# Mutational analysis of a nanobody against very short patch repair endonuclease

The nanobody covered a surface of very short patch repair endonuclease made up of a short β-strand, the helices around it and nearby loops. Nothing was measured in the laboratory: all structures and effects came from a computational model of the interface.

Target sequence: MADCFTVEKRSRIMASIKAKDTKAELIVRRYLFRQGFRFRVNDVRLVGRPDIVLPKYKSVIFIHGCFWHAHQGCKYFTMPRTNREFWERKLQKNRERDQKVCARLLSLGYNVFIVWECELSPPKKREETLQGLVNEIWNSD

Starting nanobody sequence: QLQLVESGGGLVQAGGSMRLSCAASRNLSFPLMGWHRQAPGKQRELVAKIVNGDTDYADSVKGRFTISRDNTKNTVYLQMNSLKVEDTAVYYCAAGRSIRQFAYWGQGTQVTVSS

The predicted pose of the binder on its target:
Amino acid sequence: MADCFTVEKRSRIMASIKAKDTKAELIVRRYLFRQGFRFRVNDVRLVGRPDIVLPKYKSVIFIHGCFWHAHQGCKYFTMPRTNREFWERKLQKNRERDQKVCARLLSLGYNVFIVWECELSPPKKREETLQGLVNEIWNSD
Amino acid sequence: QLQLVESGGGLVQAGGSMRLSCAASRNLSFPLMGWHRQAPGKQRELVAKIVNGDTDYADSVKGRFTISRDNTKNTVYLQMNSLKVEDTAVYYCAAGRSIRQFAYWGQGTQVTVSS
């Protein structure tokens, strides 16, 4: 009985990652657009399908959900108590995939930037995060 | 603005241990964090780094030094064991939102290893 609800919750988490642009992705894209950047989103031709690709700066941005990418030390990430071995293995595989994708992009000469969803709230922290991101992109030429 | 402040340096005898700390002015959620050092008359060199949770070390310190972080304290550590006179240097904490390029640097803390 409890496993039935846990399975459904896991399935909804998986589906939400596949299905749509997150609020965080839209926040970052709109900020970059206002700053005058031109970019591509979800480019399927590039390894890892980065959320944002900035060709002028040979840069990519991944916007990571804190749970799915196991943001260590973050208050928005807690390892599930039920079925812990499954979740540990699943999240470790995600970490390994993230590492391989990042290494591949680096070998192709890309700058790889990571923004966590928790860095985009509240609005004051969001502004500081996005200003820092933009400054690092500009200085990466 | 992110600011990094190193502490824990000082004088230590060869064979001894020392722990450096790097306090950040805000949450350390950066994917790239590391320690560099610069000995007198030499170029700054990478000592240890964390990239998305993976650690990497310069060959000269492998097995003796350990980098770690505590995100609840916004602090990065460098545990240095079996210290040698050659480890004498100014040690710098560094971080970056890019996984390749350090963008933020501390002012450094002196480590002196005496024989």

Residues were numbered sequentially along each chain, not by an antibody scheme. All mutations were in the binder, and each variant was compared with its parent, the best design at that point.

## 1. S to K at position 29

Binder S29, in CDR1, packed against target E119 and hydrogen-bonded through its backbone to target W116. The lysine variant was predicted to keep about the same affinity, and the parent was retained. K29 lay against target H71 instead, so the new contact may have offset those lost.

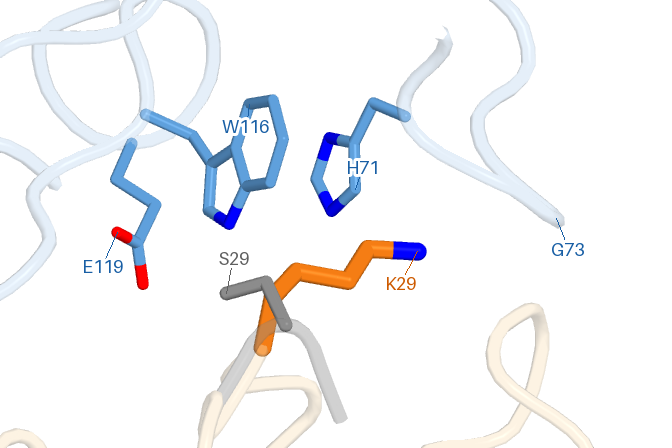
S to K at position 29, with the old side chain gray, the new one orange and target H71, G73, W116 and E119 blue. Each close-up shows one of several predicted models, with close polar atoms joined by dashes; the text follows the consensus of the predictions, so the two can differ.

## 2. I to D at position 99

Binder I99, in CDR3, sat against target C102, L106 and V112 and shared a backbone hydrogen bond with V112. Aspartate here was expected to lower affinity sharply and was not kept. The complex could no longer be modelled reliably, plausibly because burying a charge among nonpolar side chains is costly.

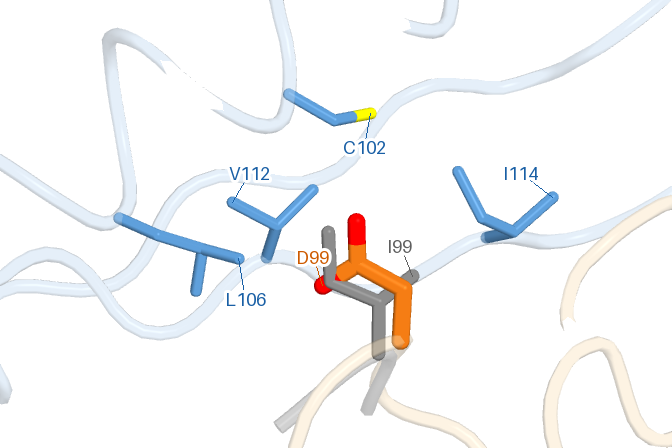
I to D at position 99, overlaid on the parent's pose beside target C102, L106, V112 and I114.

## 3. S to I at position 98

Binder S98, in CDR3, touched target F113, and its backbone hydrogen-bonded to target E136. The model indicated that isoleucine greatly weakened the interface, so serine stayed. No dependable binding arrangement emerged, and the larger side chain may have lacked room beside the target strand.

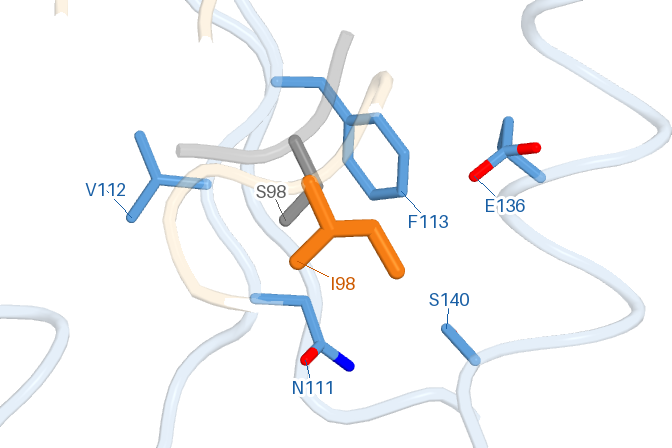
S to I at position 98, with target N111, V112, F113, E136 and S140.

## 4. S to V at position 98

Valine replaced the same serine next to target F113 and E136. Per the model, this mutation probably reduced affinity severely, and it was dropped. The binder's placement was again uncertain. Valine and isoleucine both branch at the β-carbon and lack a hydroxyl, suggesting a need for small size, polarity or both.

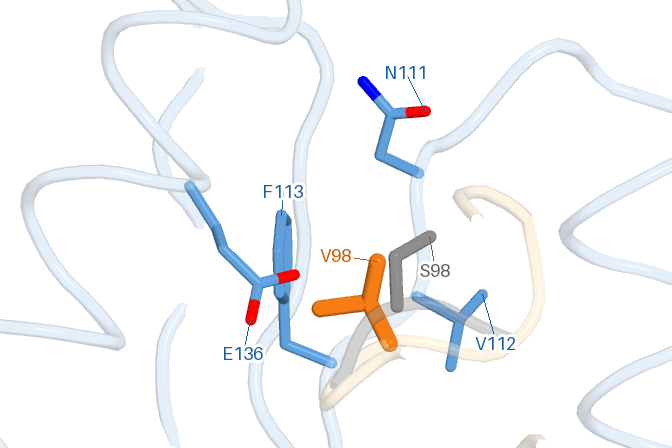
V in place of S at position 98, overlaid on the parent's pose beside target N111, V112, F113 and E136.

## 5. N to E at position 52 and Y to E at position 104

Binder N52, in CDR2, grazed target R95, Q99, C102 and I114, while binder Y104, in CDR3, packed against and hydrogen-bonded to target E136. Predicted affinity roughly matched that of the parent, which was retained.

E52 remained peripheral, and E104 made no lasting contact. Elsewhere, the backbone of binder S29 switched its hydrogen bond from target W116 to E119, binder N27 bonded to target K125, and binder T72 met target G73. These adjustments may have compensated for the missing tyrosine.

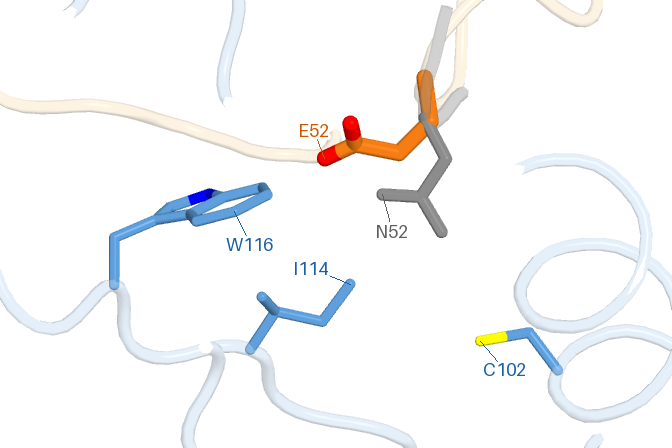
N to E at position 52, with target C102, I114 and W116.

## 6. I to V at position 99

This mutation removed one carbon from the side chain resting on target C102, L106 and V112. So edited, the binder was predicted to bind more strongly, and it became the parent.

V99 preserved those contacts and the backbone bond. Binder S29 gained packing with target H71 and W116, as did binder R97 with target E136. The smaller hydrophobic residue may have let the loops settle closer.

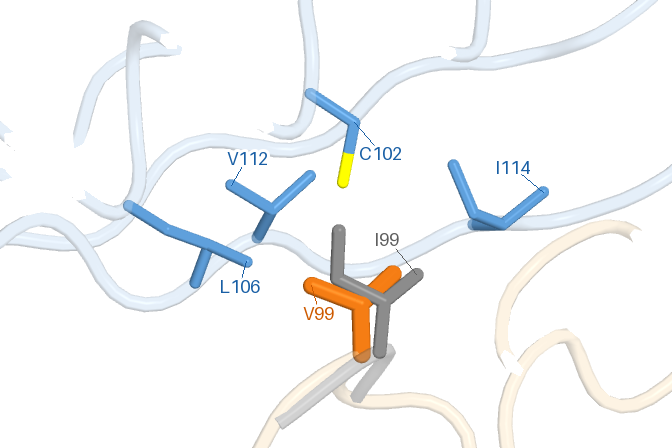
I to V at position 99, with target C102, L106, V112 and I114.

## 7. R to D at position 26 and Y to F at position 104

Binder R26, in CDR1, formed a salt bridge with target E128, and binder Y104 hydrogen-bonded to target E136, each also packing against its partner. The double variant lost much of its predicted affinity and was discarded.

Its pose was too uncertain to assign contacts. Aspartate could have repelled target E128, and phenylalanine lacked tyrosine's hydrogen-bonding hydroxyl, but the two effects were not separated.

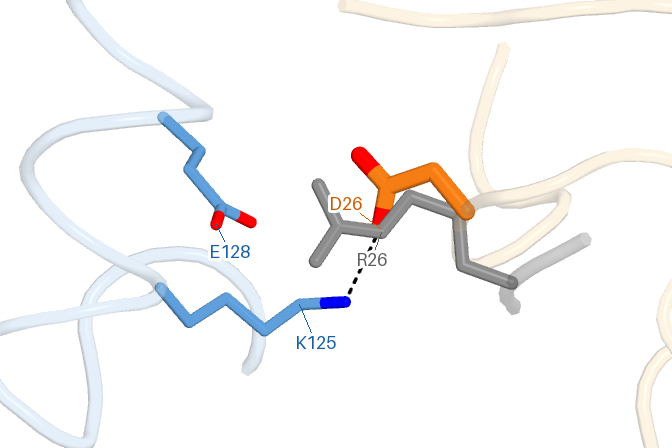
R to D at position 26, with target K125 and E128.

## 8. G to Y at position 53

Binder G53, in CDR2, had no persistent contact with the target. Tyrosine here was expected to raise affinity and was carried forward.

Y53 lay against target R95 and Q99, probably helping by covering helix surface that glycine could not reach. Binder S98 also gained a hydrogen bond to target N111, although binder S29 lost its packing with target H71 and binder N52 its backbone bond to target Q99.

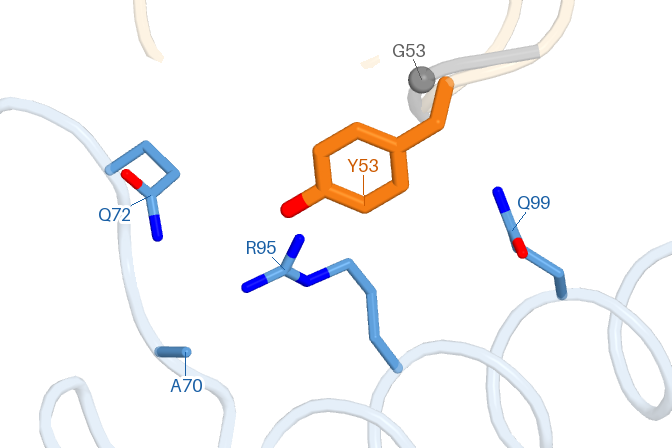
G to Y at position 53, with target A70, Q72, R95 and Q99.

## 9. Y to D at position 53 and Q to R at position 101

Binder Y53 covered target R95 and Q99, while binder Q101, in CDR3, touched target S140 and hydrogen-bonded to the backbone of target D141. In the model, the pair of mutations weakened the interface, and neither was kept.

D53 only brushed target Q72 and R95, R101 moved against target N139, and binder S98 and R100 lost contacts with target N111. Removal of the aromatic ring was a plausible cause, though either mutation could have contributed.

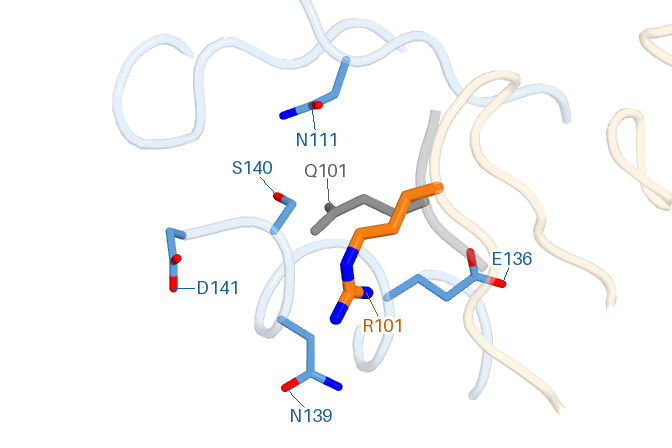
Q to R at position 101, with target N111, E136, N139, S140 and D141.

## 10. R to H at position 97

Binder R97, in CDR3, paired with the backbone of target I114 and formed a salt bridge with target E119. It also lay along target T129, L133 and E136, bonding to the last through its backbone. According to the model, histidine probably boosted affinity, and this variant became the parent.

H97 kept both backbone bonds, packed against target V115 and E136, and hydrogen-bonded to target E119 and E136. Its compact ring may have suited the space between the two glutamates.

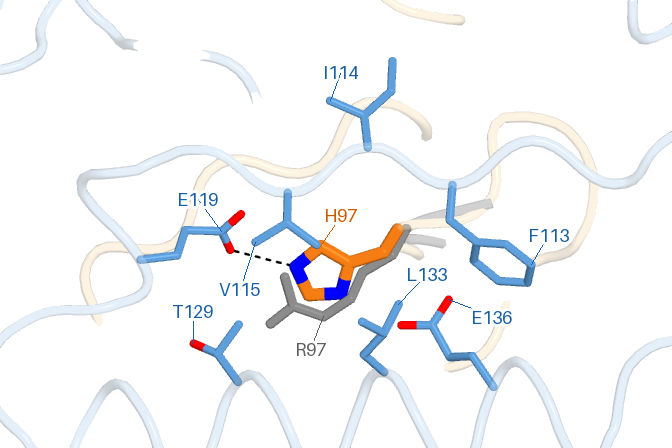
R to H at position 97, with target I114, V115, E119, T129, L133 and E136.

## 11. V to F at position 99

Binder V99 nestled among target C102, L106, V112 and I114. With phenylalanine, computed affinity fell far below that of the parent, so valine stayed. The model found no convincing placement, suggesting that the ring overfilled a site able to accept isoleucine or valine.

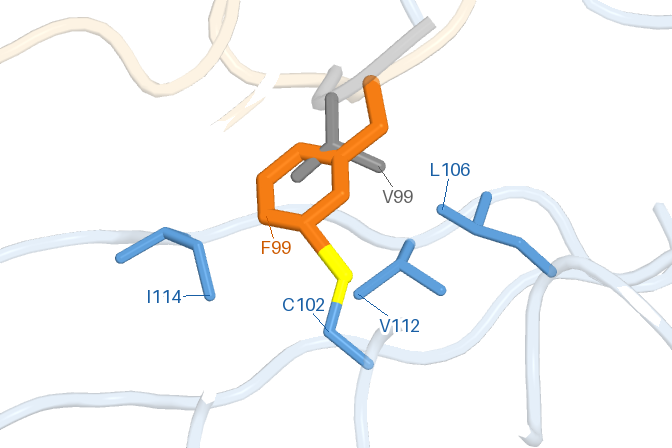
V to F at position 99, with target C102, L106, V112 and I114.

## 12. D to N at position 54

Binder D54, in CDR2, made only glancing contact with target Q99. With asparagine, the binder was predicted to bind about as strongly, and the parent was unchanged. N54 was similarly peripheral, so the charge here appeared to matter little.

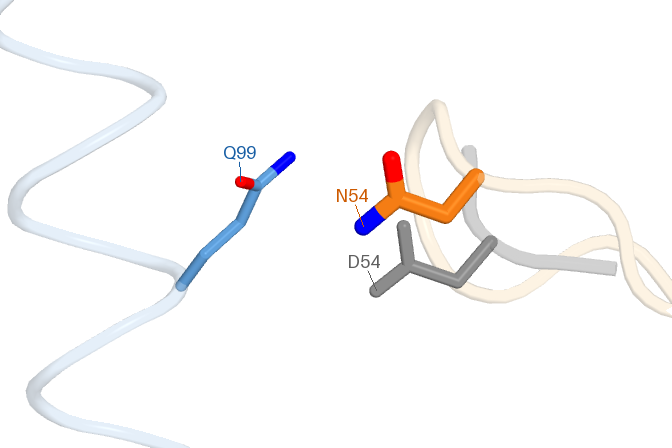
D to N at position 54, with target Q99.

## 13. H to K at position 97

Binder H97 bridged target E119 and E136 and touched target V115. The lysine variant suffered a large predicted loss of affinity and was set aside.

K97 retained the backbone bonds and formed a salt bridge with target E119, but lacked the V115 packing and the side-chain bond to E136. Positive charge alone seemed insufficient, although these differences did not fully explain so large a drop.

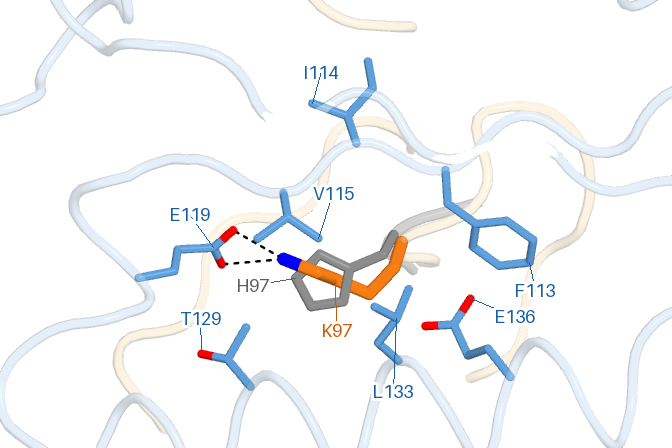
H to K at position 97, with target I114, V115, E119 and E136.

## 14. R to I at position 26 and H to R at position 97

Binder R26 paired with target E128 while lying near the like-charged target K124, and binder H97 bonded to target E119 and E136. Together, the mutations were expected to lower affinity, and the parent was retained.

I26 scarcely reached target E128. R97 lay against target G132, L133 and E136 and formed a salt bridge with E136. Losing the ion pair at position 26, the histidine contacts or both could have accounted for the decline.

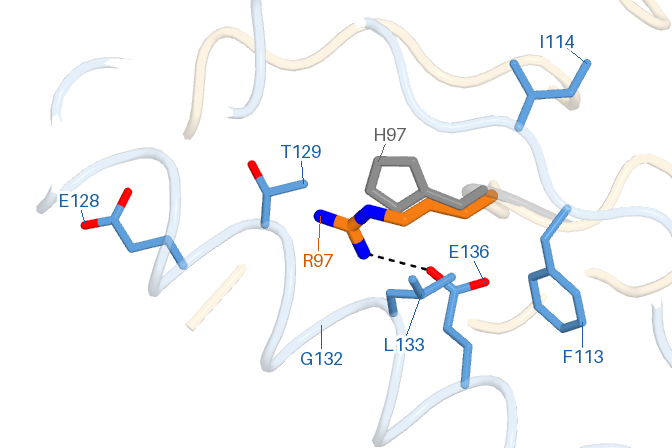
H to R at position 97, with target I114, E128, G132, L133 and E136.

## 15. D to G at position 54 and H to R at position 97

Binder D54 only skimmed target Q99, whereas binder H97 engaged target I114, V115, E119 and E136. The model indicated that this combination strengthened the interface, and both mutations were adopted.

G54 had no stable partner, and R97 made the same contacts as in variant 14. Binder N52 gained hydrogen bonds to the backbones of target H69, A70 and Q72, while binder S98 lost its backbone bond to target E136. This design differed from the lower-ranked variant 8 only by G54, pointing to a benefit from glycine, perhaps because its flexibility let CDR2 reach the target loop.

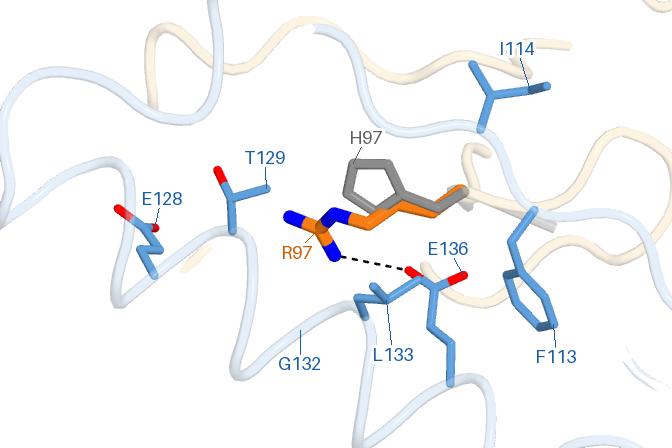
H to R at position 97, with target F113, I114, G132, L133 and E136.

## Best design and preferences of the target

Variant 15 ranked highest, with a predicted interface far better than that of the start. It carried G to Y at position 53, D to G at position 54 and I to V at position 99.

Final nanobody sequence: QLQLVESGGGLVQAGGSMRLSCAASRNLSFPLMGWHRQAPGKQRELVAKIVNYGTDYADSVKGRFTISRDNTKNTVYLQMNSLKVEDTAVYYCAAGRSVRQFAYWGQGTQVTVSS

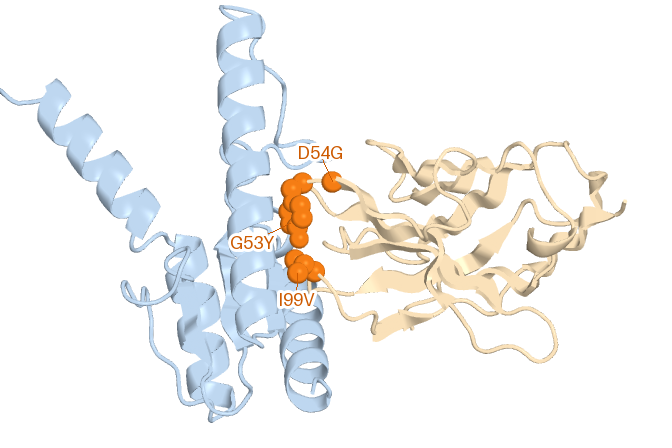
The whole final complex, with the target pale blue, the binder pale orange and side chains differing from the start as orange spheres.

The predictions favored an interface centered on CDR3, with binder positions 97 and 99 bonded backbone to backbone with target I114 and V112. Position 99 needed a modest hydrophobic side chain, preferably valine, and position 98 was best left as serine. At position 97, histidine outranked arginine in direct comparison, although the best design held arginine, and histidine was not tested alongside G54.

Around this core, the predictions favored binder Y53 against the helix bearing target R95 and Q99, followed by glycine at position 54. Keeping binder R26 opposite target E128 appeared prudent, though it was never mutated alone. Binder positions 29, 52 and 104 tolerated some change. The clearest substitutions to avoid were β-branched hydrophobic residues at 98, an acidic or bulky aromatic residue at 99, and lysine at 97.